The binder covered a mixed surface on spermidine synthase from Actinomycetes: a helical patch of aromatic and aliphatic side chains, bordered by acidic residues and a loop bearing arginines. All structures and binding outcomes described here were computed, not measured.

Target sequence: MDTRAGSSERLLVSAALDSRALPAHVLIGGLGVGFSLAEALVHPLTLDVTVVEVEPAVIDWQRTHLAAFSGHALDDPRVRVVCADLLDWLDVKDGRYDVICVDIDNGPQWTVTDRNAGLYCDTGLARVKKRLAVDGTVAVWSAADDDAFYRRLDAVFGNARCHFLPVRRGEPDVVFVAGR

Starting minibinder, 68 residues: MIVRIIIYSKDGKELIVEFPAGNKRIVKVLMQLIRFFRDFDAEYAKKILKELFKYSNIPLKNIEIIEE

Modelled complex:
């Protein structure tokens, strides 16, 4: 049994990376506790990770009290932290990413801001798709299943799938995955 | 408005955390930590959460453990 802490956040990254044969430039939207970032950094294919976090306080927590939970991930020279809104960052000319992991909300139905809801609609998903490299993968974290979101993801990408991670008790967490 | 979060810890106890609703960033982080703290005894989870709130100077209305 691997560590139980952050298992679904780690799955968010591994589900996107484990299917790859080639090294990856990784974008992670949302820093949170740092579990997904930590998983990206230990993965053998990860070349670098850009982490986009809109809240400076969350970044500060990760440099202080939460640092140990990620193994001090922000100190890794492959990590670039961008304090910005993910939707804004997707419009910035920064090249394309082989993997984009989205963890800015508790799920498409449980967004932190009303603006974030736009990421999970057809136009938002199309913006994500444009930032993916050829054969790139997007993964979206959710605390609950969301059939409407799954269908939108599939409509935009054509190959959506989801991974359910059973929790010790209660409904499973979900990682939605799609490829360019 | 006061947000109330219930964490069901490994030792079967409930950890109640209450804080002002105006910190949505903290709510998101706590929701991610809920899975983390389910693998810990309630006393350990309480200790970590108190330190996080104190260090970040974020108001903590209440944090208590409900015994089984």

Binder helix 1 ran from the target's Glu55 and Val112 past Asp103 to Asp173, while helix 2 lay against the target's Trp61, His65 and Leu66. Every mutation below was made in the binder.

## Step 1: K28H+D39G+E67D

Lys28 formed a salt bridge with target Asp103, Asp39 grazed target Ala5, and Glu67 had no lasting contact. Introduced into the running best, the mutations produced essentially no change in predicted binding. The pose shifted and His28 touched only target Val112, suggesting that the bridge was dispensable.

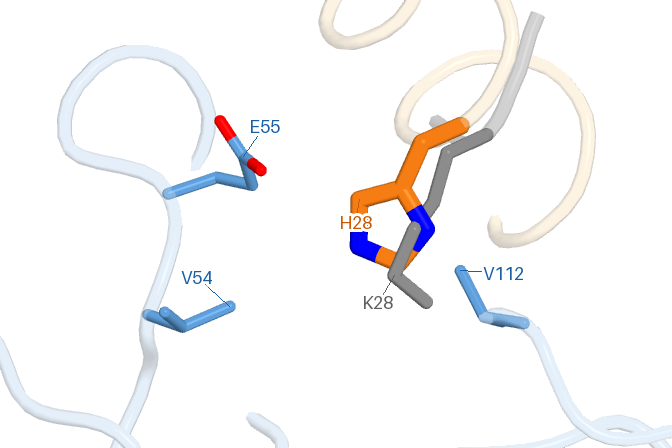
K28H near target Val54, Glu55 and Val112, with the old side chain gray (overlaid on the new pose), the new one orange and target residues blue. Only one of the repeated predictions is pictured each time, with dashes for its possible hydrogen bonds; the text counts only contacts that most of the models share.

## Step 2: K24F+Q32E+F36Y

Lys24 touched target Val112, Gln32 hydrogen-bonded to target Val33 and Asp103, and Phe36 met target Ala5, Phe35 and Phe69. The mutations yielded a binder predicted to grip less firmly. No reliable pose emerged, though Glu32 may have been repelled by Asp103.

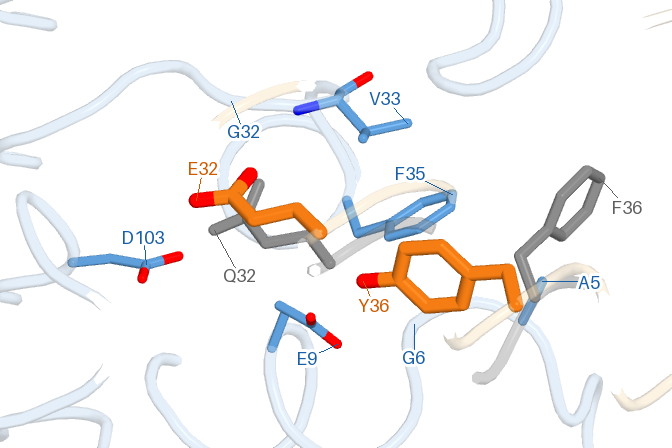
F36Y and Q32E overlaid on the earlier pose, near target Ala5, Phe35 and Asp103.

## Step 3: M31Y+D39A

Met31 had no stable partner, and Asp39 brushed target Ala5. Predicted binding stayed about level. In a shifted pose, Tyr31 reached target Trp110 and Ala39 rested on Ala5, perhaps offsetting lost contacts with target Asp103 and Phe69.

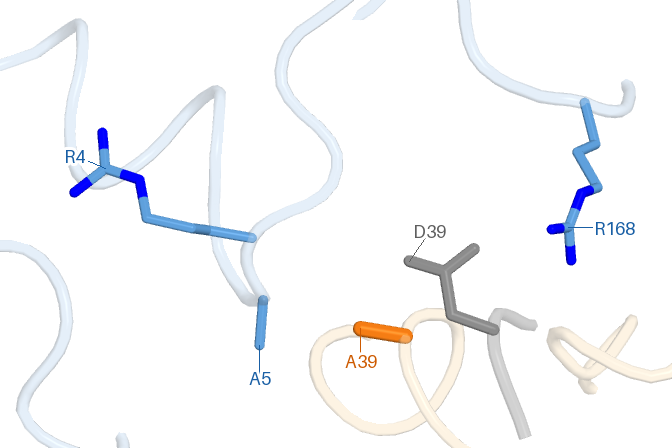
D39A beside target Arg4, Ala5 and Arg168.

## Step 4: I26M+K28S+S56Y

Ile26 and Ser56 contacted target Trp61, and Lys28 bridged to target Asp103. The variant's computed affinity roughly equalled that of the running best. Met26 and Ser28 largely disengaged, and Tyr56 met target Ala57. The pose moved, and a new bridge from binder Arg35 to target Glu9 possibly compensated.

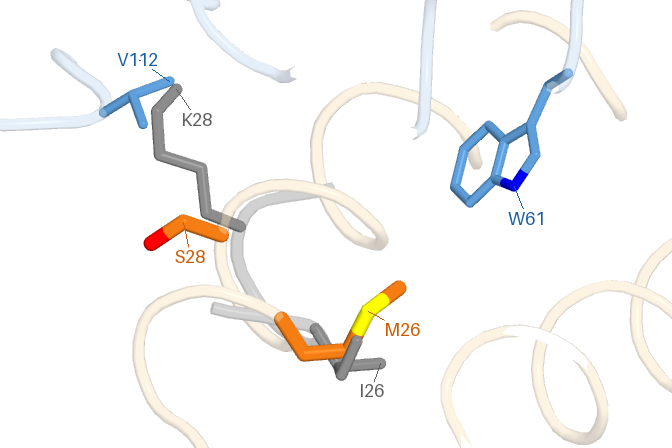
K28S and I26M near target Trp61 and Val112, with the old binder overlaid on the new pose.

## Step 5: R25E+E51Y+S56E

Arg25 paired with target Glu55, Glu51 leaned on target His65, and Ser56 hydrogen-bonded to target Trp61. The prediction flagged affinity as down. The binder could not be placed confidently, but reversing a charge opposite Glu55 plausibly turned attraction into repulsion.

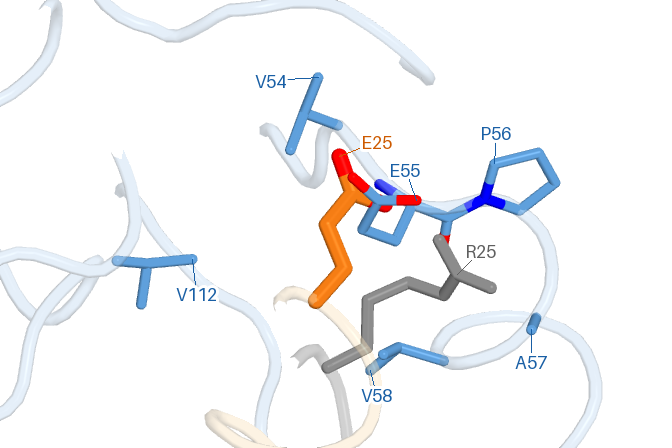
R25E overlaid on the earlier pose, near target Val54 and Glu55.

## Step 6: R35H+L52P

Arg35 bridged to target Asp173, and Leu52 nestled among target Trp61, His65 and Leu66. Introduced together, the mutations produced a loss in predicted binding. The pose was uncertain. Proline may have disrupted helix 2, and the shorter, mostly neutral histidine probably could not keep the bridge.

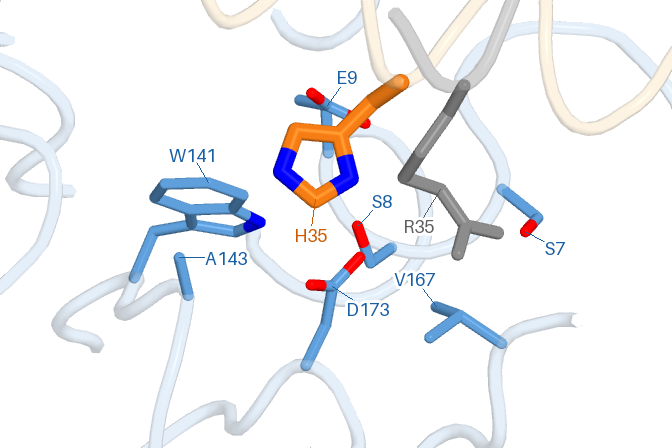
R35H near target Trp141 and Asp173.

## Step 7: K28H+R38E

Lys28 lay along target Asp103, Ile104, Asp105 and Val112, while Arg38 skimmed target Arg168. The pair yielded a binder predicted to grip more firmly, which replaced the starting design as the running best. His28 hydrogen-bonded to target Asn106, Glu38 made a backbone hydrogen bond with Arg168, and binder Arg25 gained a bridge to target Glu53. Since K28H had brought no gain with other partners in step 1, removing a positive charge near Arg168 may have mattered, although neither mutation was tested alone.

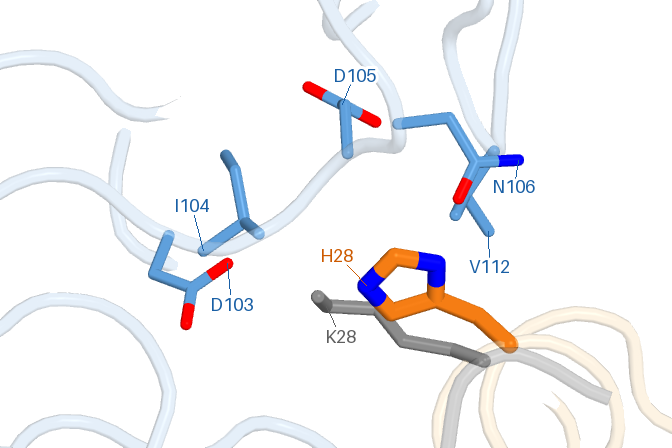
K28H among target Asp103, Asp105, Asn106 and Val112.

## Step 8: Q32M+Y44W

Gln32 hydrogen-bonded to target Asp103, and Tyr44 only just reached target Phe69. Modelled binding went down. Met32 touched target Glu9 instead, Trp44 settled against Phe69, and binder Glu38 lost its bond to target Arg168. The contacts did not single out a cause.

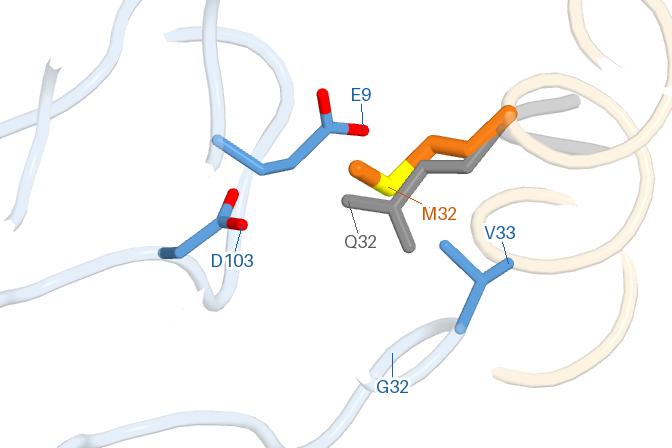
Q32M near target Glu9 and Asp103.

## Step 9: K24G+L30I+R35H

Lys24, Leu30 and Arg35 engaged target Val112, Trp61 and Asp173, respectively. Predicted affinity trailed far behind that of the running best. The first two contacts faded and the salt bridge vanished. Both variants carrying R35H had now fared worse, suggesting that the bridge mattered, though glycine may also have loosened helix 1.

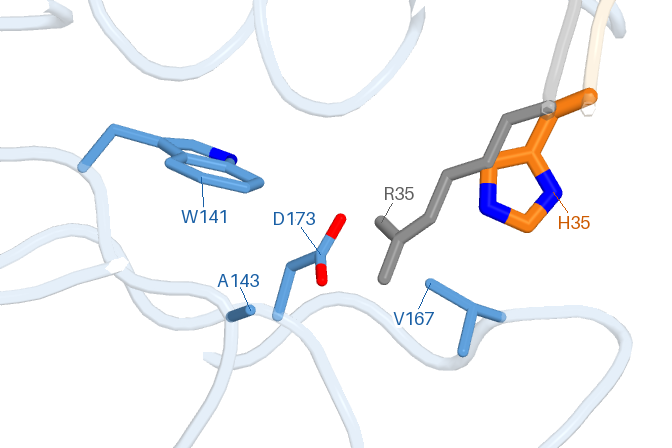
R35H beside target Trp141, Val167 and Asp173.

## Step 10: S9F+F36E+I48L

Ser9 and Ile48 lacked steady partners, while Phe36 rested on target Ala5, Phe35 and Phe69. Introduced into the running best, the mutations produced a gain in predicted binding, and all three were carried forward. Glu36 kept the Ala5 and Phe35 contacts and hydrogen-bonded to the backbone of target Gly6. Binder Leu48 and Phe40 now covered Phe69, while Phe9 stayed off the interface. The likely benefit was a polar bond added without leaving that aromatic ring bare.

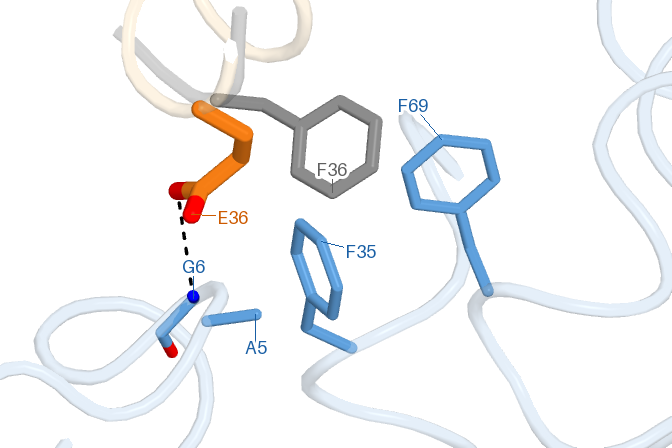
F36E among target Ala5, Gly6, Phe35 and Phe69.

## Step 11: I26R+L33F+E36D

Ile26 touched target Glu55 and Trp61, Leu33 touched target Val33, Leu66 and Phe69, and Glu36 bonded to target Gly6. The resulting binder was expected to grip less firmly. Arg26 bridged to Glu55 but left Trp61, Phe33 gained neighbours but left Phe69, and Asp36 lost Gly6 and sat near the acidic target Glu9. The pose shifted, perhaps to accommodate the bulkier ring.

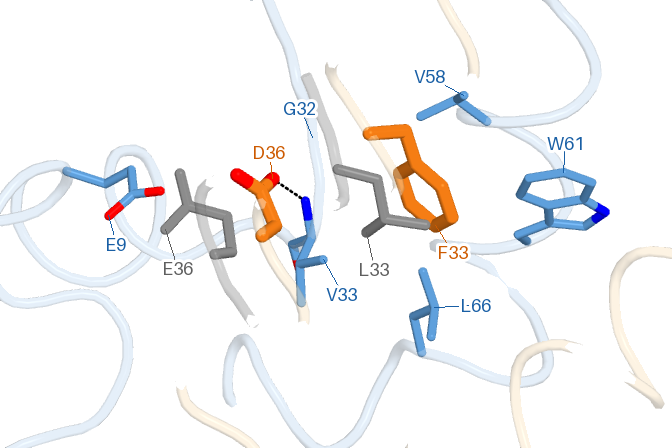
L33F and E36D near target Glu9, Val33 and Trp61, with the old binder overlaid on the new pose.

## Step 12: Q32M+S56A+E67D

Gln32 and Ser56 hydrogen-bonded to target Asp103 and Trp61, respectively, and Glu67 had no steady partner. Computed binding more or less stayed put. Met32 met target Glu9 and Ala56 still lay against Trp61, so neither hydrogen bond seemed essential.

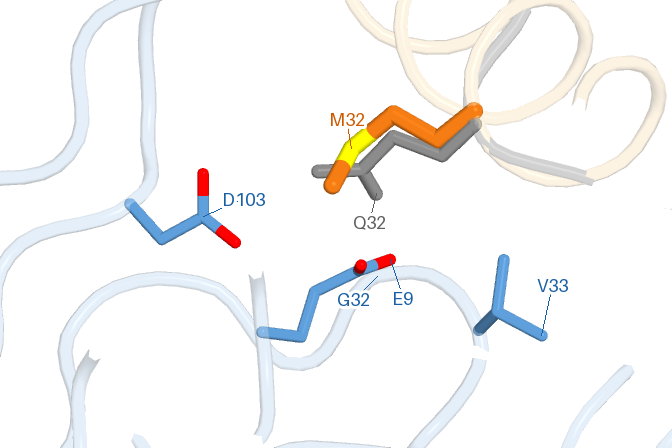
Q32M beside target Glu9, Val33 and Asp103.

## Step 13: K24R+L33M+L52E

Lys24 touched target Val112, while Leu33 and Leu52 covered the hydrophobic patch around target Leu66. Predicted affinity fell far below that of the running best. No dependable pose was found, but burying a charged Glu52 in that patch was probably costly.

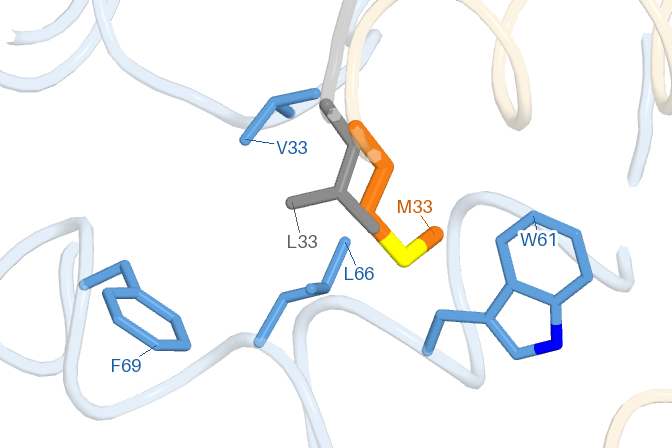
L33M near target Val33, Trp61, Leu66 and Phe69.

## Step 14: K24P+Y55A+S56A

Lys24 contacted target Val112, Tyr55 lay across target Asp60, Thr64 and His65, and Ser56 bonded to target Trp61. The prediction flagged affinity as up, and this variant became the running best. Pro24 and Ala56 retained the packing at their positions, while Ala55 merely grazed the target. The contacts did not explain the gain, though proline may have steadied the start of helix 1.

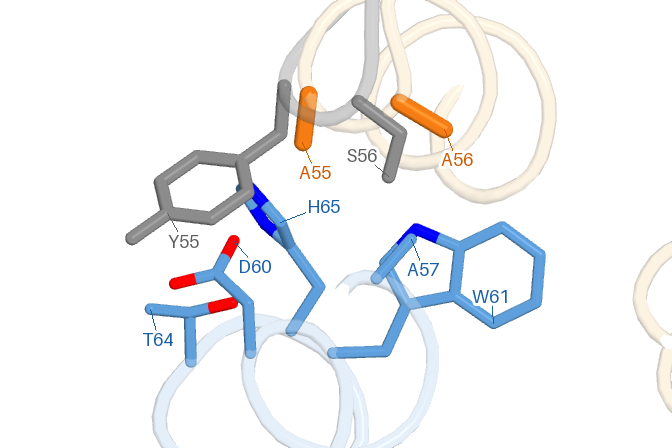
Y55A and S56A beside target Asp60, Trp61, Thr64 and His65.

## Step 15: Q32M+N62H

Gln32 bonded to target Asp103, and Asn62 made no lasting contact. Introduced into the running best, the pair produced little net change in predicted binding. Met32 touched target Glu9 and Gly32, and His62 stayed free. Two neutral results with Q32M hinted that Y44W caused the loss in step 8, although the backgrounds differed.

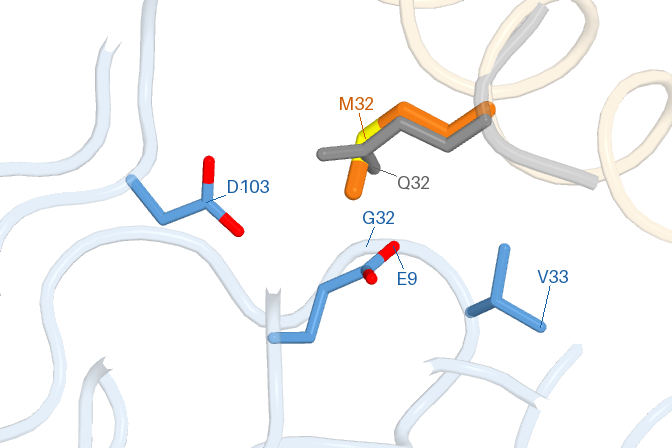
Q32M among target Glu9, Gly32 and Asp103.

## Step 16: E36A+L52I

Glu36 bonded to target Gly6, and Leu52 contacted target Trp61, His65 and Leu66. The mutations yielded a binder predicted to grip far less firmly. Ala36 kept only target Phe35, Ile52 kept only His65, and binder Leu48 lost His65 and Leu66. Alanine could not supply the hydrogen bond, and isoleucine, branched close to the backbone, probably fitted the patch poorly.

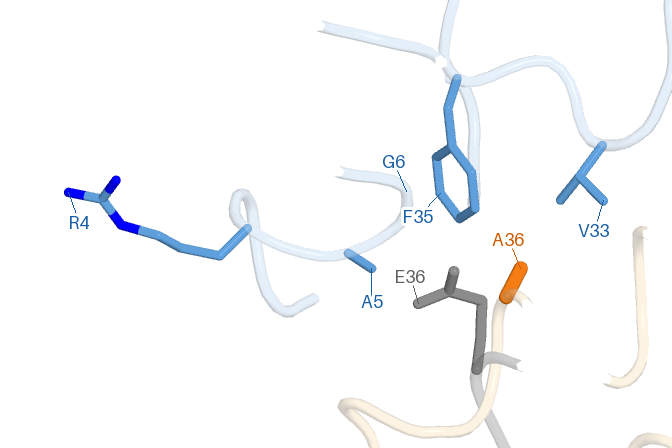
E36A near target Ala5, Gly6 and Phe35.

## Step 17: L33I+R35K+L48M

Leu33 and Leu48 both touched target Leu66 and Phe69, and Arg35 bridged to target Asp173. Modelled binding dropped sharply. Ile33 traded Phe69 for target Trp61, Met48 held only target His65, and Lys35 scarcely reached Asp173. All three swaps were conservative, suggesting that shape and reach mattered as well as chemical class.

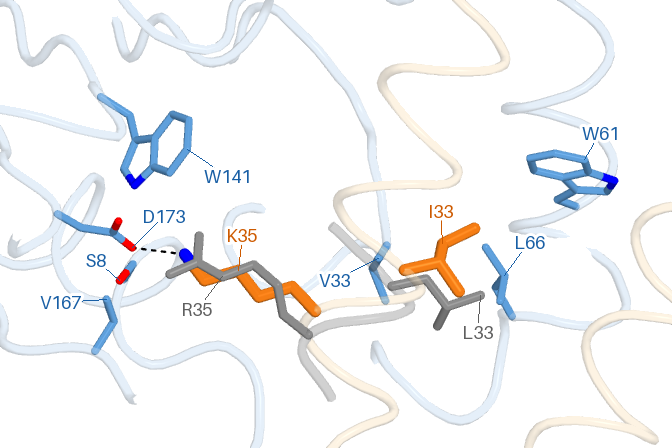
L33I and R35K near target Val33, Trp61, Leu66 and Asp173.

## What the target wanted

The best design came from step 14 and was predicted to bind far better than the start. It carried S9F+K24P+K28H+F36E+R38E+I48L+Y55A+S56A.

Final sequence: MIVRIIIYFKDGKELIVEFPAGNPRIVHVLMQLIREFEDFDAEYAKKLLKELFKAANIPLKNIEIIEE

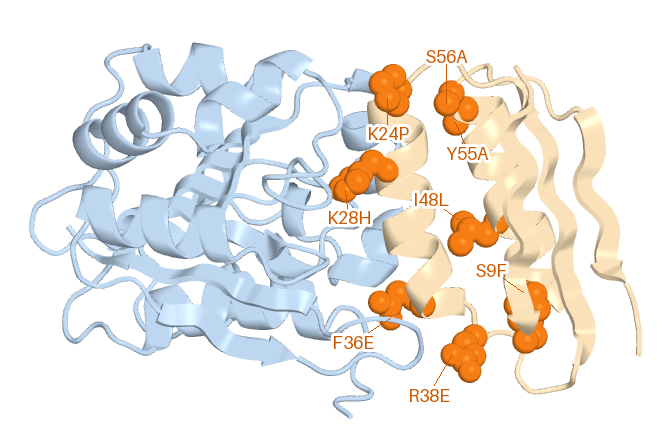
The final complex, with the target pale blue, the binder pale orange and side chains changed from the start as orange spheres.

The predictions favored a hydrophobic centre, with binder leucines at 33, 48 and 52 covering target Trp61, His65, Leu66 and Phe69, and binder Ile26, Val29 and Leu30 also meeting Trp61. Around it they favored complementary charges: Arg25 with target Glu53, Arg35 with target Asp173, and Glu38 with target Arg168. Binder His28 and Glu36 added hydrogen bonds to target Asn106 and Gly6. Proline suited binder position 24, alanine sufficed at 55 and 56, and position 32 could tolerate methionine.

Because mutations came in groups, individual assignments remained inferences. With that caution, the predictions argued against acids at binder positions 25 and 32, against replacing Arg35 or shortening Glu36, and against exchanging the central leucines, even for close relatives.